# Side-chain replacements in a nanobody against a CRM domain protein

The site on this CRM domain-containing protein, from an FCB group bacterium, posed a problem of solvation. Its helices and loops carried many acidic side chains and little hydrophobic surface, so a binder had to compete with water for much of it. All effects on binding, like the structures behind them, were computed rather than measured.

Target sequence: MSDLTSKQRAHLRGLAHPLKPTVHIGKEGVTDAAVDNLLETLAGSELVKVRVLEAAPQSAKATAHALAAKVADAVVIQVMGRNVTLYRPDPDEPEIRLPR

Starting nanobody: QVQLVETGGGLVQTGGSLRLSCKASGRSIKLYALGWFRQAPGKERDFVAKIKGSRGRITYADSVKGRFTISRDNASNMVYLLMNNLKPEDTAVYYCAAKPLELPRSFRPENIDYWGQGTQVTVSS

Residues were numbered sequentially along each chain, not by an antibody scheme. Each candidate was made from the best design so far, called the template.

## 1. Position 57

The first candidate carried tyrosine in place of Arg57, a CDR2 residue that formed salt bridges with target Asp90 and Glu95 and hydrogen-bonded to the backbone of target Glu93. Here the replacement lowered predicted binding sharply. No reliable complex emerged, but a neutral ring probably could not stand in for a cation among these carboxylates.

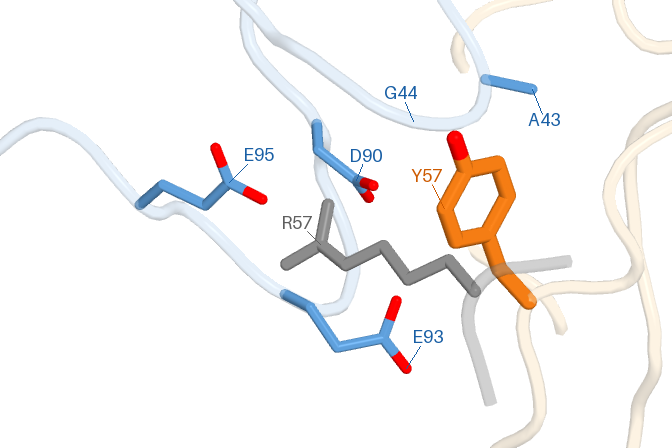
Tyrosine (orange) in place of Arg57 (gray), with target Asp90, Glu93 and Glu95 (blue). In every panel, a dashed line is a polar contact in that particular model; a bond that most other predictions lack is treated as absent in the text.

## 2. Positions 30, 31, 103 and 106

Arginine took the place of Lys30, tyrosine of Leu31, valine of Leu103 and asparagine of Ser106. In CDR1, Lys30 and Leu31 had rested against target Glu40, and Leu31 also against target Asp36; the CDR3 pair had only grazed the target. With these replacements, predicted binding came out weaker than for the template.

Binder Arg30 and Arg27 gained salt bridges to target Glu40 and Asp36, respectively, while Tyr31 lost touch with Glu40. The added ion pairs were apparently not enough, and no single cause could be identified.

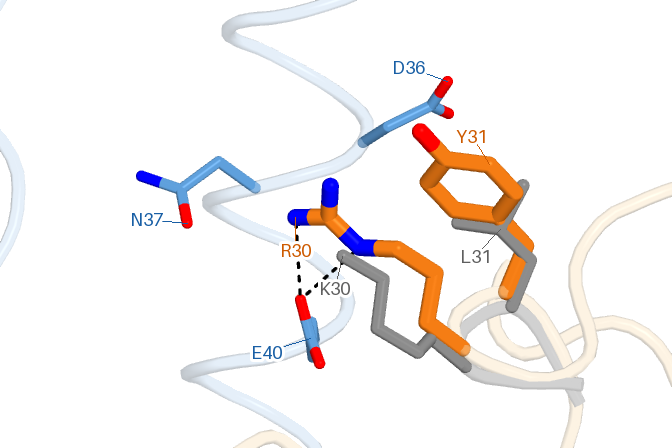
Arginine in place of Lys30 and tyrosine in place of Leu31, with target Asp36, Asn37 and Glu40.

## 3. Positions 55, 101, 102 and 106

This candidate had phenylalanine in place of Arg55, glycine of Leu101, arginine of Glu102 and glutamate of Ser106. Leu101 and Glu102 in CDR3 had contacted target Ala43 and Leu39, respectively, and both backbones had hydrogen-bonded to target Arg88; the others were peripheral. The predicted call was that binding was far down.

The binder could not be placed with confidence. Glycine may have loosened the loop, or the new arginine may have repelled target Arg88.

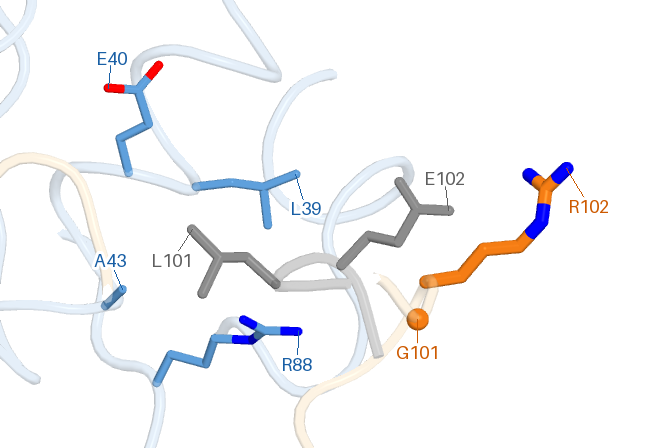
Arginine in place of Glu102 and glycine in place of Leu101, laid onto the template's pose, with target Leu39, Ala43 and Arg88.

## 4. Positions 31, 57, 102 and 103

Valine stood in place of Leu31, lysine of Arg57, isoleucine of Glu102 and alanine of Leu103. On the target, the old residues had met, in order, Asp36 and Glu40, the acidic loop around Asp90, Leu39 and, faintly, Arg88. Here the replacements raised predicted binding, and the candidate became the template.

Lys57 kept the salt bridges to target Asp90 and Glu95, Ile102 offered target Leu39 a nonpolar partner, and binder Arg27 paired with target Asp36. Retained charge and a better hydrophobic match were plausible reasons, although the gain belonged to the set as a whole.

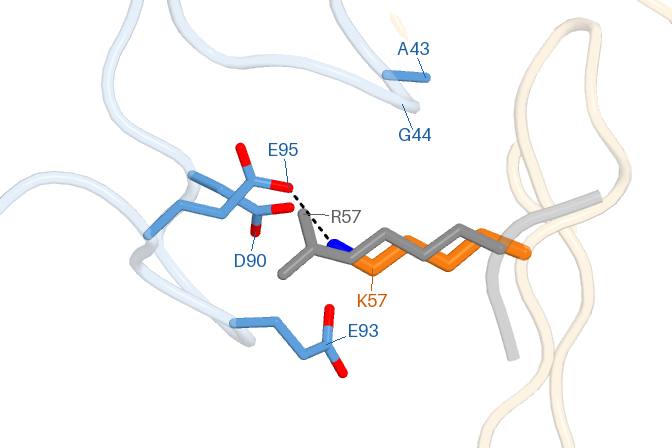
Lysine in place of Arg57, with target Asp90, Glu93 and Glu95.

## 5. Positions 31, 102, 104 and 107

The replacements were alanine in place of Val31, phenylalanine of Ile102, asparagine of Pro104 and tryptophan of Phe107. Their target partners had been Asp36 for Val31, Leu39 and Arg88 for Ile102, Ala72 and Asp73 for Pro104, and Asp92 for the Phe107 backbone. With this set, modelled binding came out far weaker than for the template.

Asn104 gained a hydrogen bond to the backbone of target Pro89, but Phe102 lacked the backbone bond to target Arg88, and binder Arg27, Lys30 and Ala31 lost helix contacts. A loosened CDR1 may have contributed.

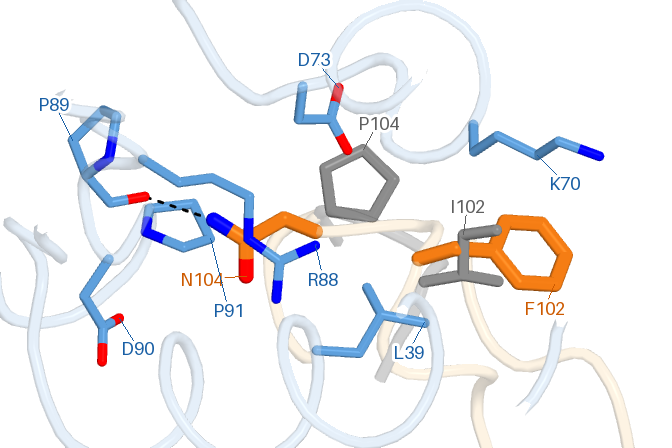
Asparagine in place of Pro104 and phenylalanine in place of Ile102, with target Leu39, Asp73, Arg88 and Pro89.

## 6. Positions 54, 57, 101 and 105

Arginine went in place of Ser54, asparagine of Lys57, lysine of Leu101 and phenylalanine of Arg105. Ser54 had shared a backbone hydrogen bond with target Glu40, Lys57 had paired with target Asp90 and Glu95, Leu101 had covered target Leu39 and Ala43, and Arg105 had brushed target Pro91. The computed verdict was a steep fall in binding.

No dependable pose was found. Removing the charge at 57 and putting one against the nonpolar patch were both likely liabilities.

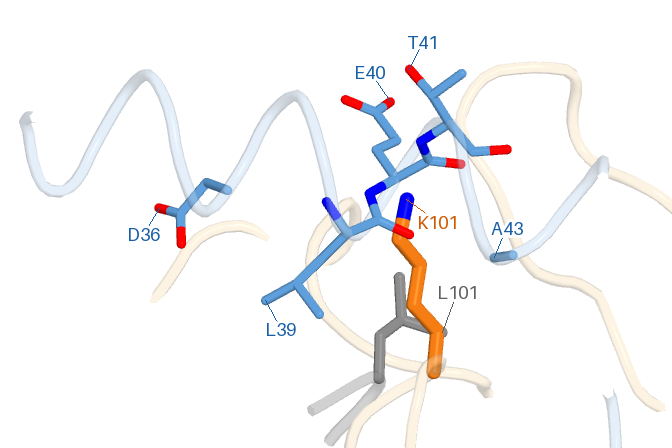
Lysine in place of Leu101, laid onto the template's pose, with target Leu39, Glu40 and Ala43.

## 7. Position 30

Serine was tried in place of Lys30, which lay against target Glu40. Here the replacement lowered predicted binding. Ser30 hardly reached the glutamate, suggesting that lysine's length, its charge or both mattered.

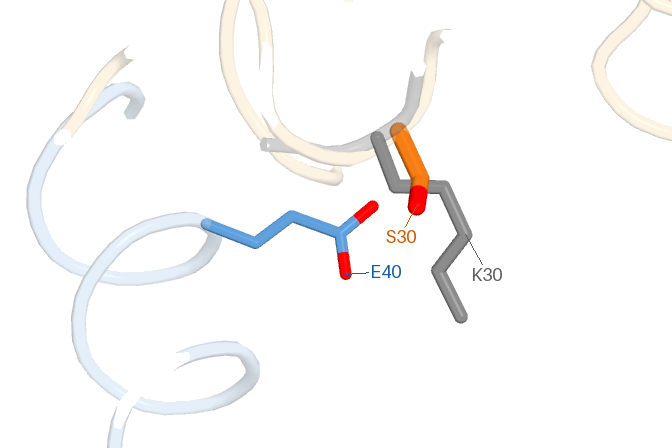
Serine in place of Lys30, with target Glu40.

## 8. Position 104

Asparagine in place of Pro104, which had leaned on target Ala72 and Asp73, was now tested alone. With it, predicted binding came out stronger than for the template, and the replacement was carried forward.

Asn104 hydrogen-bonded to target Asp73 and the Pro89 backbone and nestled against target Arg88 and Pro91. Proline cannot donate hydrogen bonds, and the new ones apparently outweighed a lost salt bridge between binder Lys52 and target Glu93. Candidate 5 had therefore probably suffered from its other replacements.

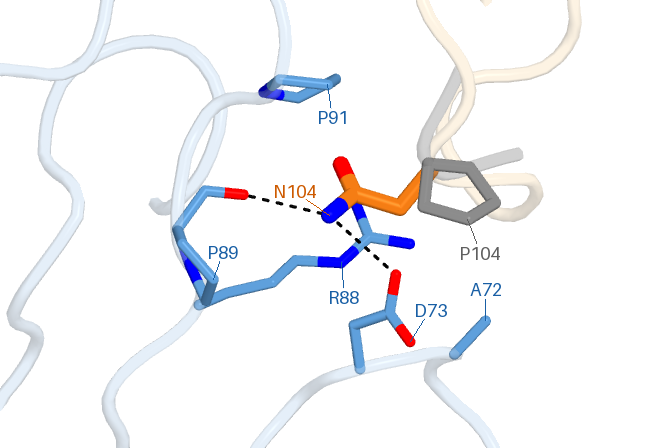
Asparagine in place of Pro104, with target Asp73, Arg88, Pro89 and Pro91.

## 9. Positions 30, 56, 102 and 104

This candidate carried arginine in place of Lys30, proline of Gly56, glutamate of Ile102 and arginine of Asn104. The old residues' main target partners were, in order, Glu40, Ala43 and Gly44 (lightly), Leu39 and Arg88, and Asp73 and Pro89. The prediction was that binding was about flat, so the template stood.

Arg30 kept a salt bridge to target Glu40, while Arg104 paired with target Asp73 and preserved the bond to the Pro89 backbone. Similar contacts may have explained the tie, though gains and losses could also have cancelled.

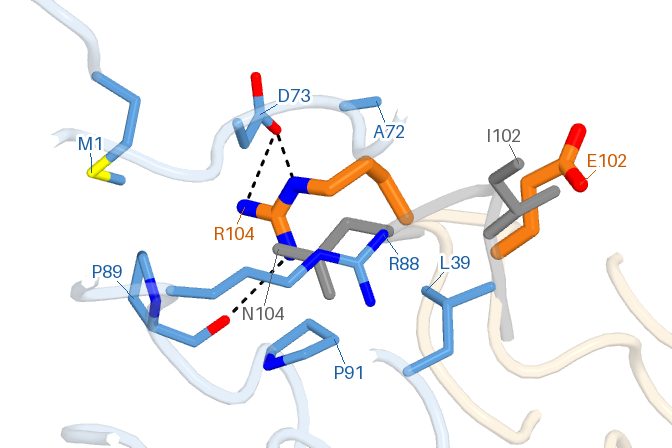
Arginine in place of Asn104 and glutamate in place of Ile102, with target Leu39, Asp73, Arg88 and Pro89.

## 10. Position 107

Lysine was put in place of Phe107, whose backbone hydrogen-bonded to target Asp92. Here the replacement lowered computed binding greatly. The backbone bond survived, but binder Asn104 lost its hydrogen bond to target Asp73, and binder Lys30 its salt bridge to target Glu40. The ring may have supported the shape of CDR3.

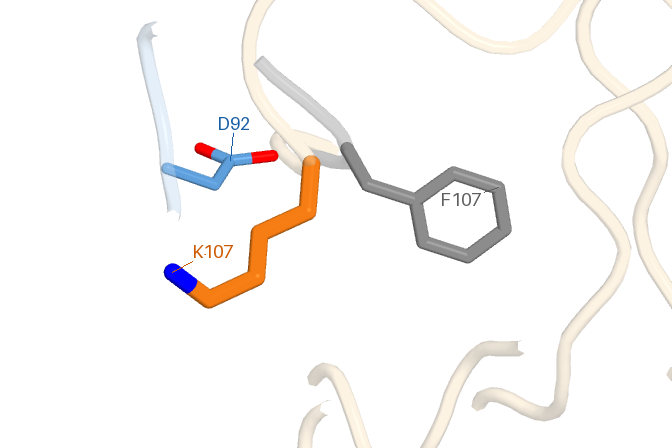
Lysine in place of Phe107, with target Asp92.

## 11. Position 106

Proline stood in place of Ser106, which skimmed target Pro91 and Asp92. With proline, predicted binding came out about equal to the template, which was retained. Pro106 settled against target Pro91, a contact that seemed to add little.

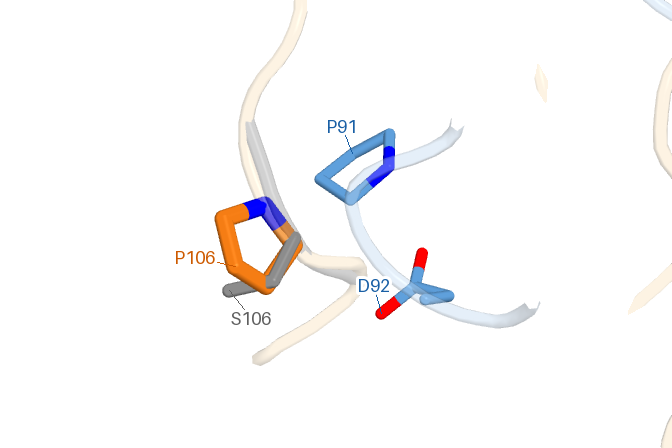
Proline in place of Ser106, with target Pro91 and Asp92.

## 12. Position 102

Valine went in place of Ile102, which touched target Leu39 and bonded through its backbone to target Arg88. The predicted call for valine was essentially flat binding, and isoleucine stayed. Both contacts persisted, so the extra methyl group appeared dispensable.

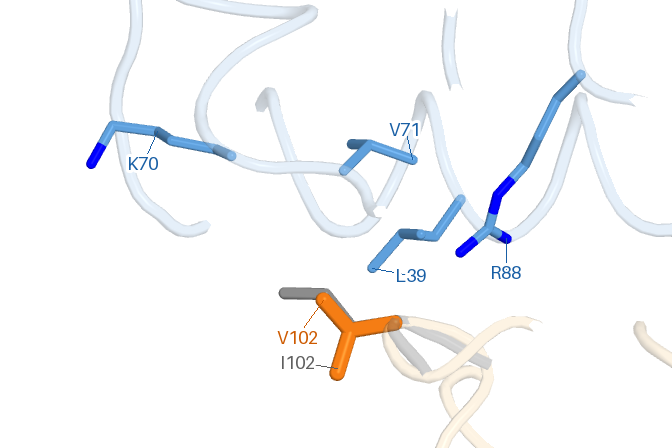
Valine in place of Ile102, with target Leu39 and Arg88.

## 13. Positions 50, 54, 59 and 102

Asparagine took the place of both Lys50 and Thr59, methionine of Ser54 and glutamate of Ile102. Lys50 had formed salt bridges with target Asp92 and Glu93, Thr59 had hydrogen-bonded to that Glu93, Ser54 had grazed target Glu40, and Ile102 had met target Leu39 and Arg88. Here the replacements lowered modelled binding severely.

Asn50 made no lasting contact and Asn59 lacked the hydrogen bond, whereas Glu102 kept isoleucine's contacts. A poorer hold on the acidic loop was the likeliest cause.

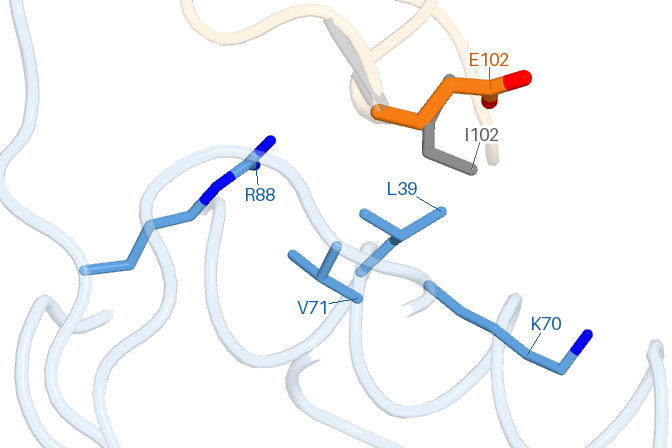
Glutamate in place of Ile102, with target Leu39 and Arg88.

## 14. Position 106

Asparagine was tried alone in place of Ser106, at the fringe of target Pro91 and Asp92. With asparagine, expected binding came out level with the template, and serine was kept. Asn106 rested on target Pro91 as proline had, again suggesting a tolerant position.

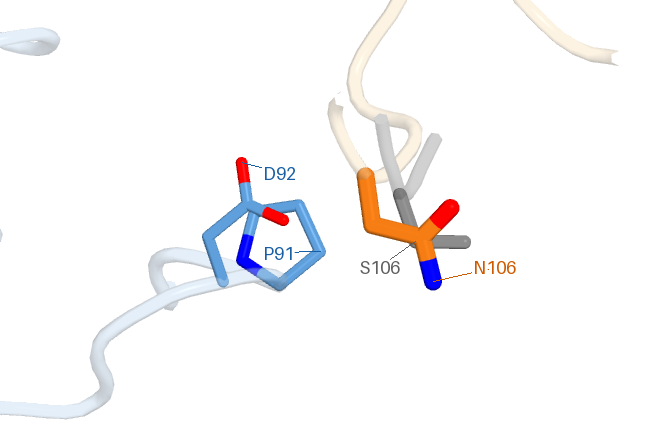
Asparagine in place of Ser106, with target Pro91 and Asp92.

## 15. Position 104

This candidate had valine in place of Asn104, the hydrogen-bond partner of target Asp73 and Pro89. The computed call was that binding was far down. Val104 touched target Ala72, Asp73, Arg88 and Pro91 but made neither hydrogen bond, and probably covered polar groups without satisfying them.

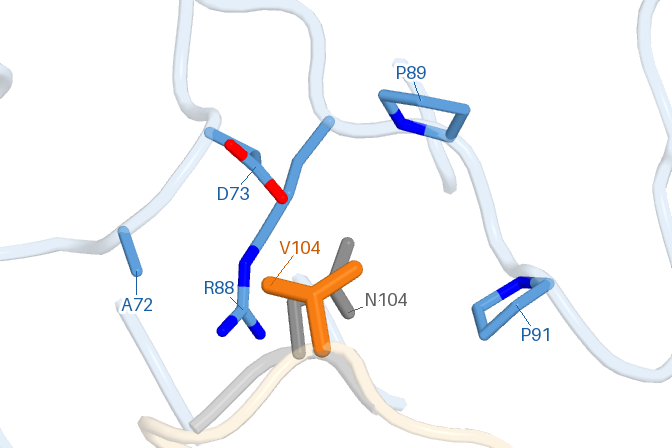
Valine in place of Asn104, with target Ala72, Asp73, Arg88, Pro89 and Pro91.

## 16. Position 56

Aspartate was put in place of Gly56, a CDR2 residue in glancing contact with target Ala43 and Gly44. Here the replacement raised predicted binding and was adopted. Asp56 had no stable target partner, and added packing of binder Thr59 against target Glu93 had also appeared in candidates that did not improve. The contacts did not explain the gain.

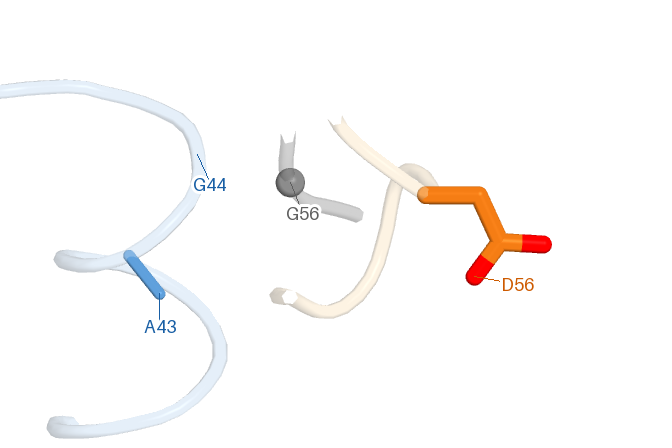
Aspartate in place of Gly56, with target Ala43 and Gly44.

## The best design and the target's preferences

Candidate 16 was the best overall and was predicted to bind far better than the starting nanobody. It carried Val31, Asp56, Lys57, Ile102, Ala103 and Asn104.

Final sequence: QVQLVETGGGLVQTGGSLRLSCKASGRSIKVYALGWFRQAPGKERDFVAKIKGSRDKITYADSVKGRFTISRDNASNMVYLLMNNLKPEDTAVYYCAAKPLIANRSFRPENIDYWGQGTQVTVSS

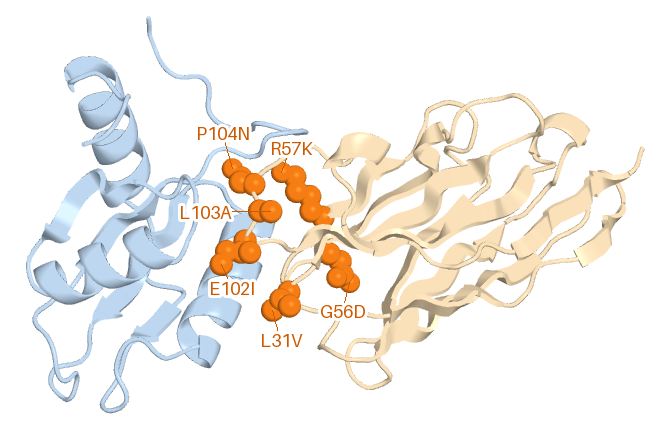
The final complex, with the target pale blue, the binder pale orange and side chains that differ from the start as orange spheres.

The predictions favored long cationic side chains facing the target's carboxylates: binder Lys50, Lys52 and lysine or arginine at 57 along the acidic loop, and Arg27 and Lys30 along the helix. In CDR3 they favored nonpolar Leu101 over target Leu39 and Ala43, isoleucine or valine at 102, and backbone bonds from both positions to target Arg88. Binder position 104 did best with a hydrogen-bond donor that reached the backbone of target Pro89, while 106 accepted serine, proline or asparagine.

Single replacements argued against serine at 30, tyrosine at 57, valine at 104 and lysine at 107; combined ones warned less directly against losing Lys50 or Leu101. Even on this acidic site, the predictions favored placement of charge over net charge: an added lysine at 107 was costly, while an aspartate at 56 helped.